Minibinder variants against Cytochrome C biogenesis protein

The target was Cytochrome C biogenesis protein, with this sequence: MVFGAISFMQNNIAYVSAKAAEQTTRTVQVKGSWVKDMKTFYDPNTNTFHFYMMDDQKTILPVVLAGAKPNNFEIANDVVAKGRYEDGAFQASEVLTKCPSKYQSKTGPQASTQQASSSYN

The starting minibinder had this sequence: PNFLEHGRNLREAREERYEEYLREKAGSKYEEEITRTYREFMRLADEMIRKAERAGPEDEEELEAMFLRLIEIAERFRELVENA

The two are predicted to dock like this:
């Protein structure tokens, strides 16, 4: 709750459970982990990446992300999807991946990013 | 939730993982248990898919429970393969 407070004040988008996300039409954020045992795929016709995530209540949420698979998706243990539920899936404009960061300085630049689909390592 | 689509995804993914296991690790430690776990998964997945094809609103809680159980079995399968 320490260094995230300023970012929270600027975004004003609530974190909700997967079940709550299914019950609202508002843009919300859902935190969880991706479900390794389900297939992911990229749909070139719609330019969307499809995957499943599970929140801490064990609710599995199908996610449709605009764009390609996020960088480091397969090594991330936590994801945050930002979007709204529509048509049986969570339509995400952004997915942030959280690696266990024993590592904060990489050889590459930290991407100061406005990208909708990926985050730094 | 579209349990029919979800069940079909799970089934296809597990079948591909089992085929990969057979190609790479046939005869490995735990092979008998890996195969039993795969067969248990496929029976439940087929049952979930059949129920989802004709489901009404009353069936959603049962389908959700089957879906979560399939994920748990898939996790056990993966654990066995990783230790094989």
């Amino acid at each position: 709750m320490v260094f995230g407070a300023i970012s929270f004040m600027q975004n004003n988008i609530a974190y909700v459970s997967a079940k709550a996300a299914e019950q609202t039409t508002r843009t919300v954020q859902v935190k969880g982990s991706w479900v390794k045992d389900m297939k992911t795929f990229y749909d070139p016709n719609t330019n969307t990446f499809h995957f499943y995530m599970m929140d801490d209540q064990k609710t599995i949420l199908p996610v449709v992300l605009a764009g390609a698979k996020p960088n480091n998706f397969e090594i991330a243990n936590d994801v945050v999807a930002k979007g709204r539920y529509e048509d049986g899936a969570f339509q995400a404009s952004e997915v942030l991946t959280k690696c266990p960061s024993k590592y904060q300085s990489k050889t590459g630049p930290q991407a100061s990013t406005q990208q909708a689909s990926s985050s730094y390592n | 939730p579209n349990f029919l689509e979800h069940g079909r995804n799970l089934r296809e993914a597990r079948e591909e993982r089992y085929e990969e296991y057979l190609r790479e690790k046939a005869g490995s430690k735990y092979e008998e248990e890996i195969t039993r776990t795969y067969r248990e998964f496929m029976r439940l997945a087929d049952e979930m898919i059949r129920k989802a094809e004709r489901a009404g609103p009353e069936d959603e809680e049962e389908l959700e429970a089957m879906f979560l159980r399939l994920i748990e079995i898939a996790e056990r399968f993966r654990e066995l393969v990783e230790n094989a």

All structures and effects described here came from computer models, and none was checked at the bench.

The first design combined p.Phe67Gly and p.Leu68Tyr in the binder's third helix, and predicted affinity fell sharply. Phe67 had rested against target Met38, Tyr52 and Ile60, while Leu68 only grazed target Met54 and Lys58. The variant could not be placed reliably on the target. Glycine removes a hydrophobic side chain and tends to destabilize helices, a plausible cause, although the larger tyrosine may have contributed.

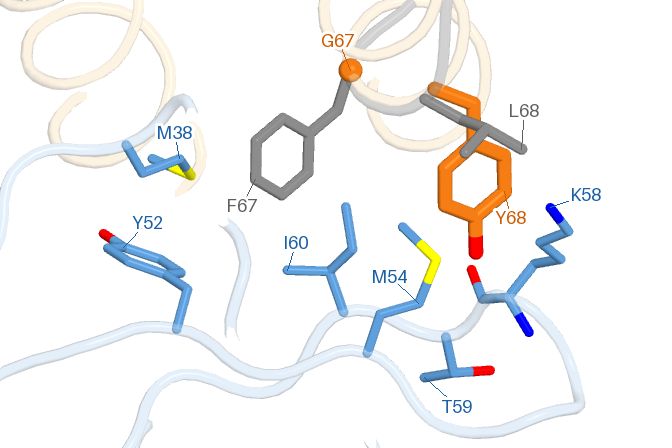
Substitutions p.Phe67Gly and p.Leu68Tyr laid onto the starting pose, with old side chains in gray, new ones in orange and target residues, including Met38, Tyr52, Met54 and Ile60, in blue. Only one of the repeated predictions is pictured each time, with dashes for its possible hydrogen bonds; the text goes by what most predictions agree on, which may be fewer bonds.

The single substitution p.Ile71Leu gave a large predicted gain, and this design became the incumbent, the base for further changes. Ile71, in the third helix, had touched target Val35, Met38 and Ile60; leucine kept only Val35. Elsewhere, binder His6 gained contact with target Met38, and binder Leu68 settled against target Met54 and Lys58. Moving the side chain's branch away from the backbone may have let the surrounding surfaces fit more closely.

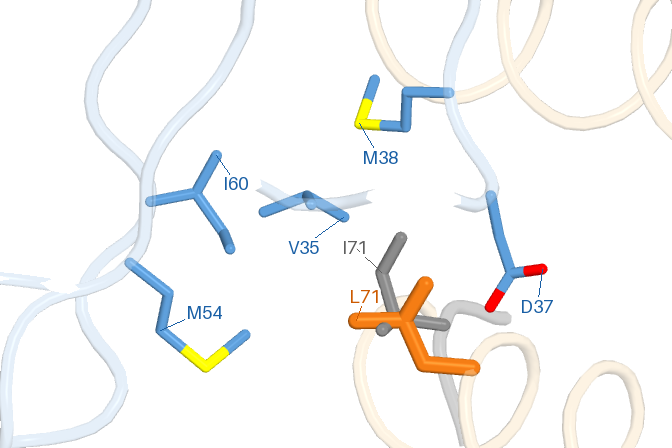
Substitution p.Ile71Leu beside target Val35, Asp37, Met38, Met54 and Ile60.

Adding p.Glu12Asp and p.Leu71Phe to the incumbent was predicted to weaken binding greatly. Glu12, in the binder's first helix, had lain along target Lys39 and formed a salt bridge with it, and Leu71 had met target Val35. No dependable arrangement emerged for the variant. Aspartate keeps the charge but has less reach, and a rigid phenyl ring may crowd position 71; either could explain the result.

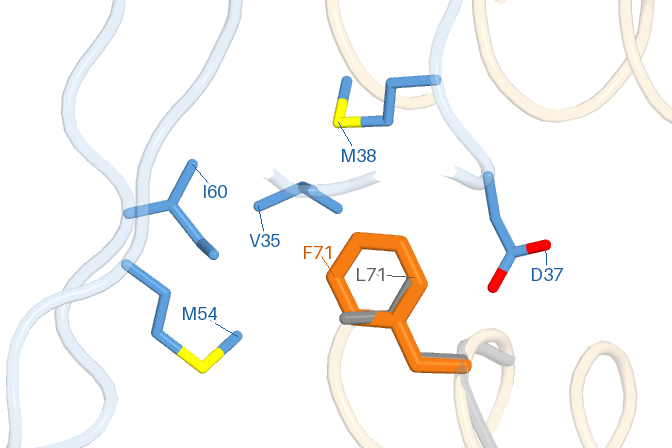
Substitution p.Leu71Phe laid onto the incumbent's pose, near target Val35, Met38, Met54 and Ile60.

With p.Leu68Phe and p.Arg78Ser, there was a large predicted loss. Binder Leu68 had leaned on target Met54 and Lys58, and Arg78, farther along the third helix, had touched target Lys36 and paired with the charge of target Asp37. The new complex was too uncertain to read. Serine cannot make that salt bridge, but its effect could not be separated from that of the added ring.

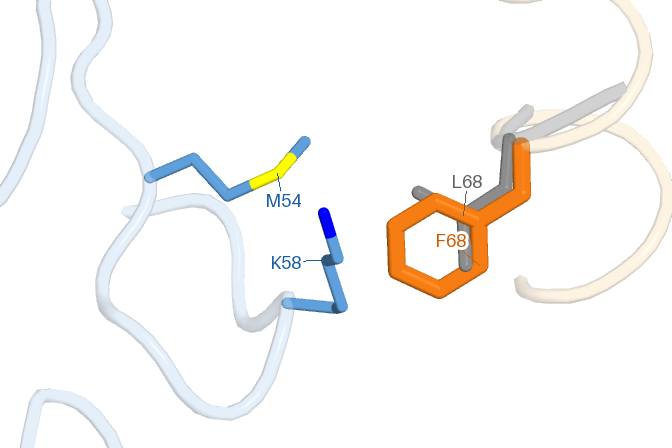
Substitution p.Leu68Phe laid onto the incumbent's pose, beside target Met54 and Lys58.

The pair p.Glu12Val and p.Phe67Trp lowered predicted affinity steeply and left the binder without a trustworthy placement. Valine removed the negative charge with which Glu12 had engaged target Lys39. Tryptophan put a larger ring system where Phe67 had met target Met38 and Ile60. Lost attraction, crowding or both may have been responsible.

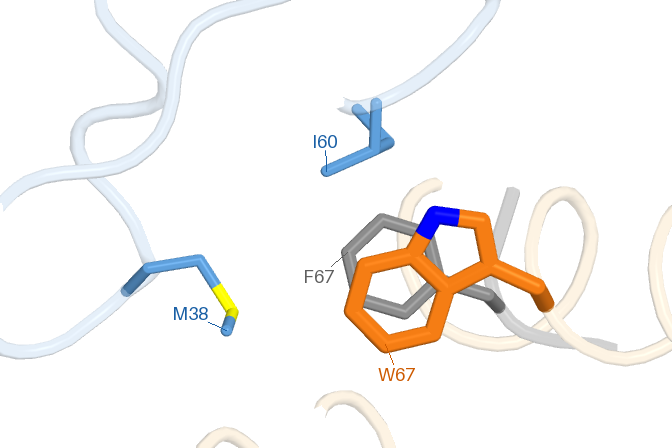
Substitution p.Phe67Trp with target Met38 and Ile60.

On its own, p.Asn9Trp caused a large predicted loss. Asn9, in the first helix, had nestled against target Met38 and Lys39 and formed a hydrogen bond to the Lys39 backbone. The variant had no well-defined binding mode. A small amide can approach a main chain closely, and the bulky indole probably could neither fit that space nor reproduce the bond.

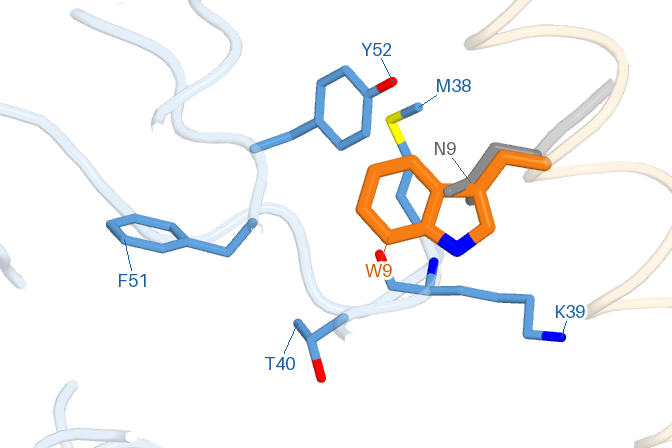
Substitution p.Asn9Trp laid onto the incumbent's pose, among target Met38, Lys39, Thr40, Phe51 and Tyr52.

A design carrying p.Asn9Val and p.Arg78Asn was predicted to bind much more weakly, and its contacts could not be assigned. Valine is compact, but its side chain cannot hydrogen bond to the backbone of target Lys39. Asparagine at binder position 78 lacks the length and charge that had linked arginine to target Asp37. Either missing polar link could have mattered.

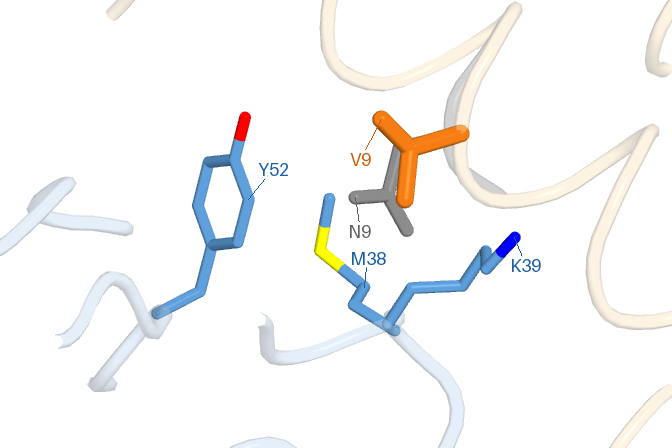
Substitution p.Asn9Val laid onto the incumbent's pose, near target Met38, Lys39 and Tyr52.

After p.Glu16Lys and p.Glu64Ser, predicted affinity dropped far below the incumbent's. Glu16 in the first helix had formed a salt bridge with target Lys39, whereas Glu64 in the third only brushed target Lys58. No reliable complex was obtained. Repulsion between the new lysine and target Lys39 is a reasonable explanation, though the serine was not tested separately.

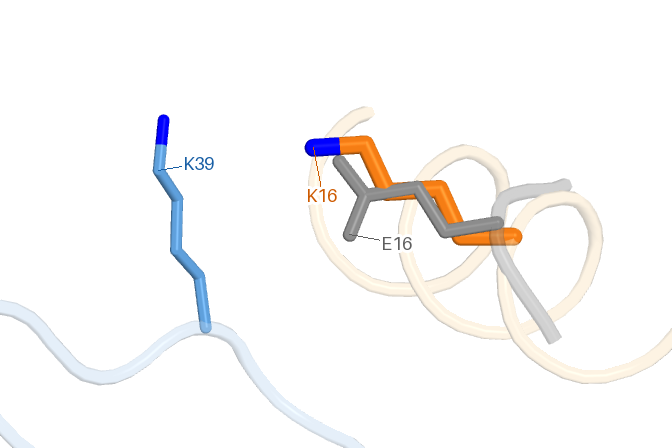
Substitution p.Glu16Lys with target Lys39.

Together, p.Asn9Asp and p.Ala13Glu produced a large predicted loss, with the binder's position left unresolved. Both original residues had touched target Lys39. Acids might seem to suit a lysine, but aspartate lacks the hydrogen bond donor of asparagine, and glutamate at position 13 adds bulk and negative charge near target Asp37. Those costs may have outweighed any attraction.

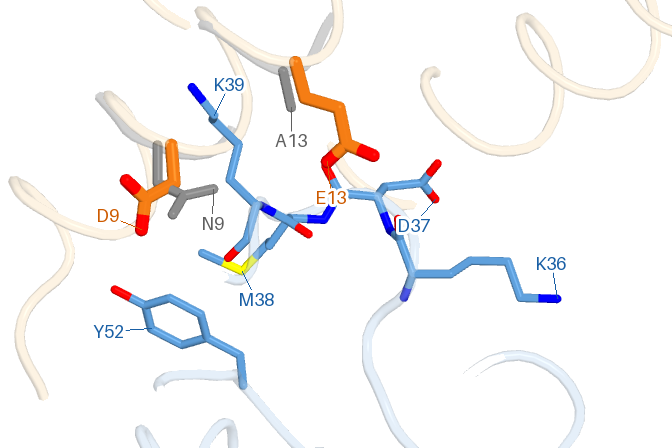
Substitutions p.Asn9Asp and p.Ala13Glu laid onto the incumbent's pose, facing target Lys36, Asp37, Met38, Lys39 and Tyr52.

The combination of p.His6Phe and p.Glu64Gln was predicted to strengthen binding and became the incumbent, with Leu71 retained. His6, early in the first helix, had contacted target Met38 and Tyr52; phenylalanine kept these and also reached target Ile60 and Pro62, a largely hydrophobic patch suited to a nonpolar ring. Where Glu64 had only skimmed target Lys58, glutamine formed a hydrogen bond to its backbone. Either change could have supplied the gain.

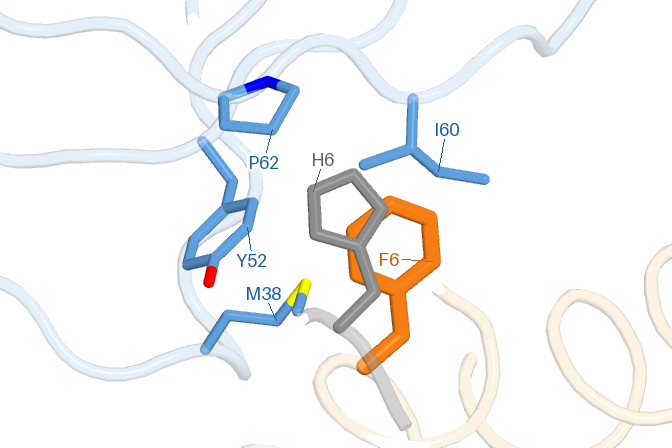
Substitution p.His6Phe among target Met38, Tyr52, Ile60 and Pro62.

Introducing p.Glu5Phe and p.Asn9Tyr brought a large predicted loss. Binder position 5 traded a hydrogen bond to target Tyr52 for contact with target Met38. Tyr9 still lay against target Met38 and Lys39 but lacked the backbone hydrogen bond, and binder Glu12 and Glu16 both lost their salt bridges to Lys39. The added rings seem to have disturbed the polar network around that lysine without making up for it.

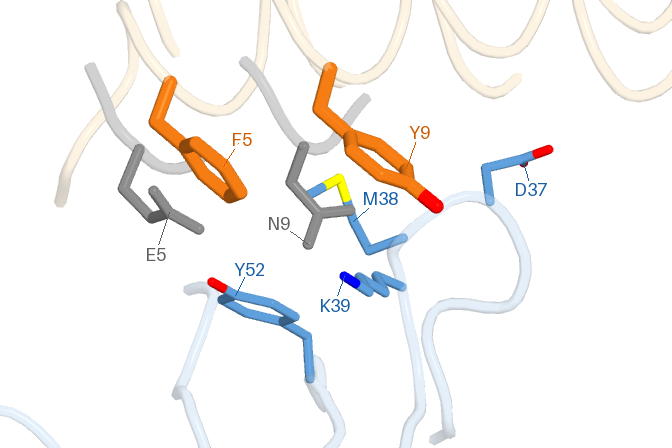
Substitutions p.Glu5Phe and p.Asn9Tyr with target Asp37, Met38, Lys39 and Tyr52.

The substitutions p.Phe6Ile and p.Leu71Lys left predicted affinity about the same and were not kept. Ile6 held on to target Met38, Tyr52 and Ile60 but not Pro62. In the incumbent, Leu71 touched target Val35 and Met54, and lysine retained Met54, presumably through its flexible hydrocarbon stem. Binder Glu5 lost its hydrogen bond to target Tyr52, and binder Phe67 its contact with target Met38, so these interactions appeared dispensable in this setting.

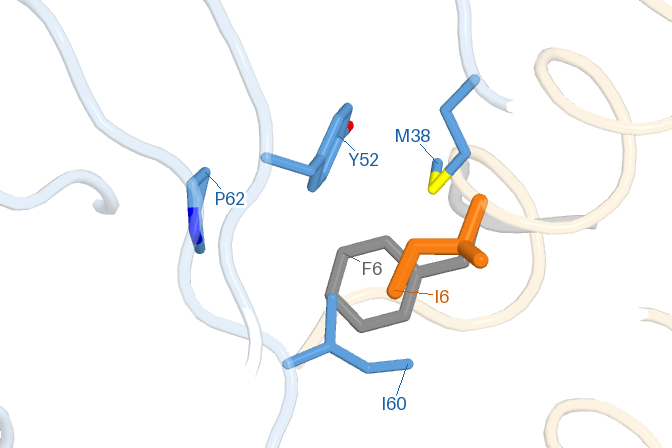
Substitution p.Phe6Ile beside target Met38, Tyr52, Ile60 and Pro62.

Pairing p.Phe6His with p.Glu15Arg made no appreciable difference to predicted binding, and the incumbent stayed. His6 touched only target Tyr52 and Ile60, and position 15 had no persistent contact with either side chain. Binder Ala13 gained contact with target Met38, and binder Arg14 now lay against target Asp37 and bonded to its backbone. Meanwhile, binder Glu5 lost its hydrogen bond and Glu12 its salt bridge. These shifts may have cancelled out, and the result cautions against crediting Phe6 alone for the earlier gain.

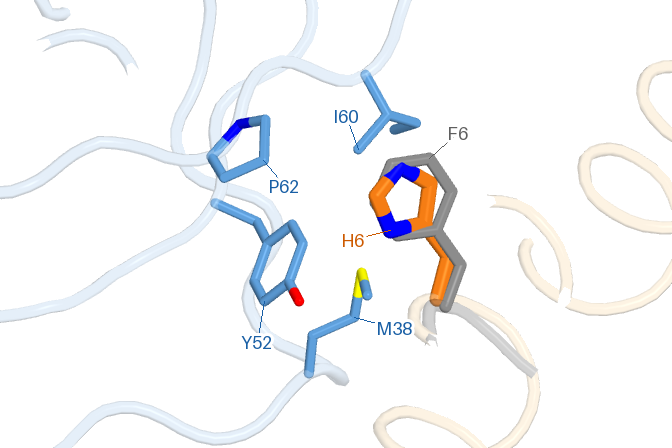
Substitution p.Phe6His beside target Met38, Tyr52, Ile60 and Pro62.

With p.Arg14Ala as the only change, predicted affinity fell heavily. Arg14 had reached from the first helix to form a salt bridge with target Asp37, and without it no convincing complex was modelled. Alanine offers neither charge nor reach, so the result suggests that this pairing was an important anchor.

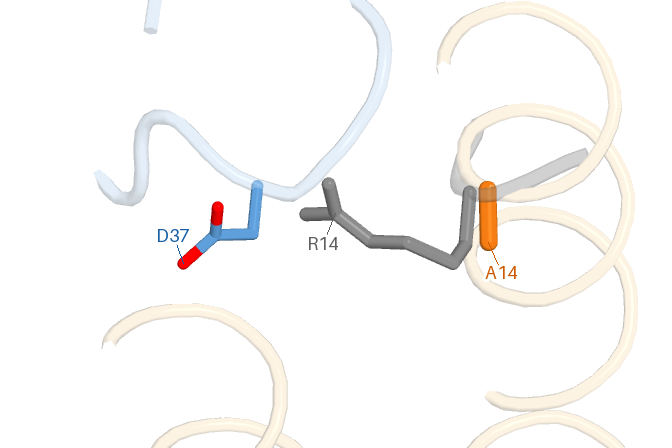
Substitution p.Arg14Ala laid onto the incumbent's pose, opposite target Asp37.

The design with p.Ala13Val and p.Phe67Leu showed a predicted gain and took over as the incumbent. Ala13 had scarcely reached target Asp37 and Lys39, whereas valine sat against both and against Met38. Leu67 only grazed target Ile60, where phenylalanine had pressed on Met38 and Ile60. Binder Asn9 gained a hydrogen bond to target Tyr52, while binder Glu16 lost its salt bridge and Leu71 its contact with target Val35. Valine may have filled a gap, or the smaller residue at 67 may have let the first helix seat better.

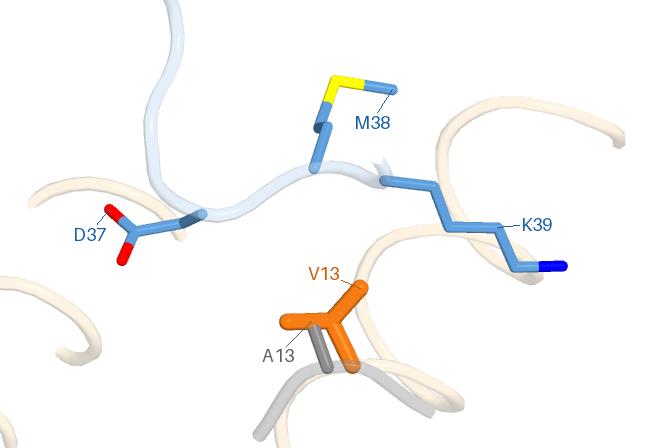
Substitution p.Ala13Val with target Asp37, Met38 and Lys39.

Making p.Asn9Ile and p.Leu10Trp was predicted to weaken binding severely, and the variant found no clear placement. Asn9 had been hydrogen bonded to target Tyr52 and the backbone of target Lys39, bonds that an isoleucine side chain cannot make. Leu10 had fitted against target Asp37 and Met38, where tryptophan may be too large.

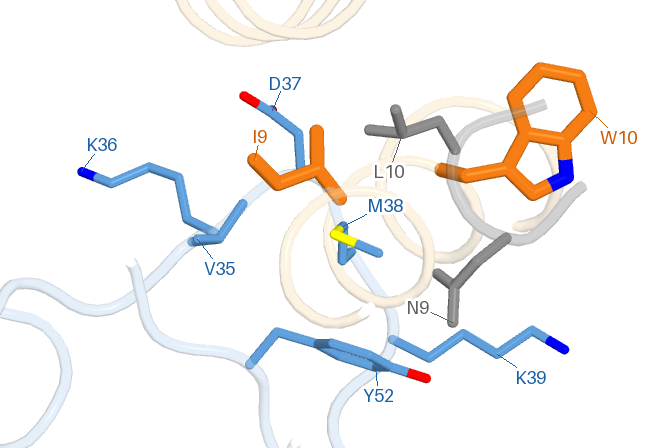
Substitutions p.Asn9Ile and p.Leu10Trp laid onto the incumbent's pose, near target Val35 through Lys39 and Tyr52.

With p.Glu12Gln and p.Leu68Met, predicted affinity was essentially unchanged, and neither was carried forward. Gln12 stayed against target Lys39, with a hydrogen bond in place of the salt bridge. Met68 covered target Met54 and Lys58 as leucine had. Both replacements apparently preserved enough of the original reach and character.

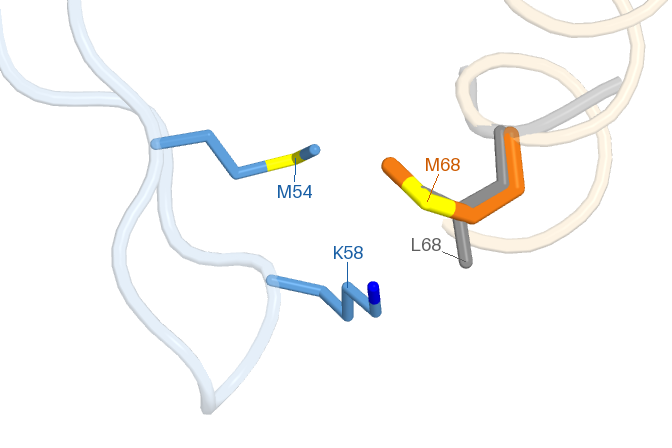
Substitution p.Leu68Met with target Met54 and Lys58.

The best design overall carried p.His6Phe, p.Ala13Val, p.Glu64Gln, p.Phe67Leu and p.Ile71Leu. It showed a large predicted gain over the start, with a confidently modelled interface. Its sequence was: PNFLEFGRNLREVREERYEEYLREKAGSKYEEEITRTYREFMRLADEMIRKAERAGPEDEEELQAMLLRLLEIAERFRELVENA

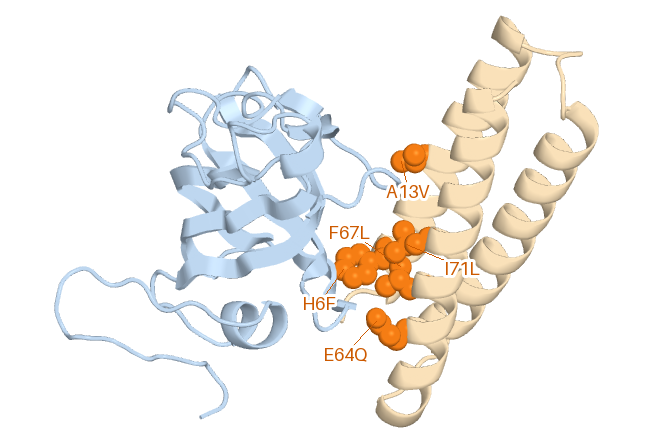
The whole final complex, with the target in pale blue, the binder in pale orange and side chains that differ from the start as orange spheres.

The predictions favored a binder whose first helix fitted closely against the target loop from Val35 to Lys39. The clearest preferences were for arginine at binder position 14, paired with target Asp37, and asparagine at 9, bonded to the target Lys39 backbone and Tyr52. Every design that replaced Asn9 suffered a large predicted loss, although only tryptophan was tried alone. Around these, the favored design had moderate aliphatic side chains at 10 and 13 and glutamate at 12, where glutamine also served. Position 6 faced target Tyr52 and Ile60 and accepted phenylalanine, isoleucine or histidine.

On the third helix, the predictions favored leucine over isoleucine at 71, with lysine also tolerated. Paired substitutions gave less direct support for leucine at 67, leucine or methionine at 68 against target Met54 and Lys58, glutamine at 64 by the target Lys58 backbone, and arginine at 78 opposite target Asp37. The models argued most directly against removing Arg14 or crowding position 9. Other changes to avoid, on the evidence of pairs only, were new or larger aromatic rings at 10, 67, 68 and 71, glycine at 67, shorter side chains at 12 and 78, acids at 9 and 13, and a positive charge at 16 facing target Lys39.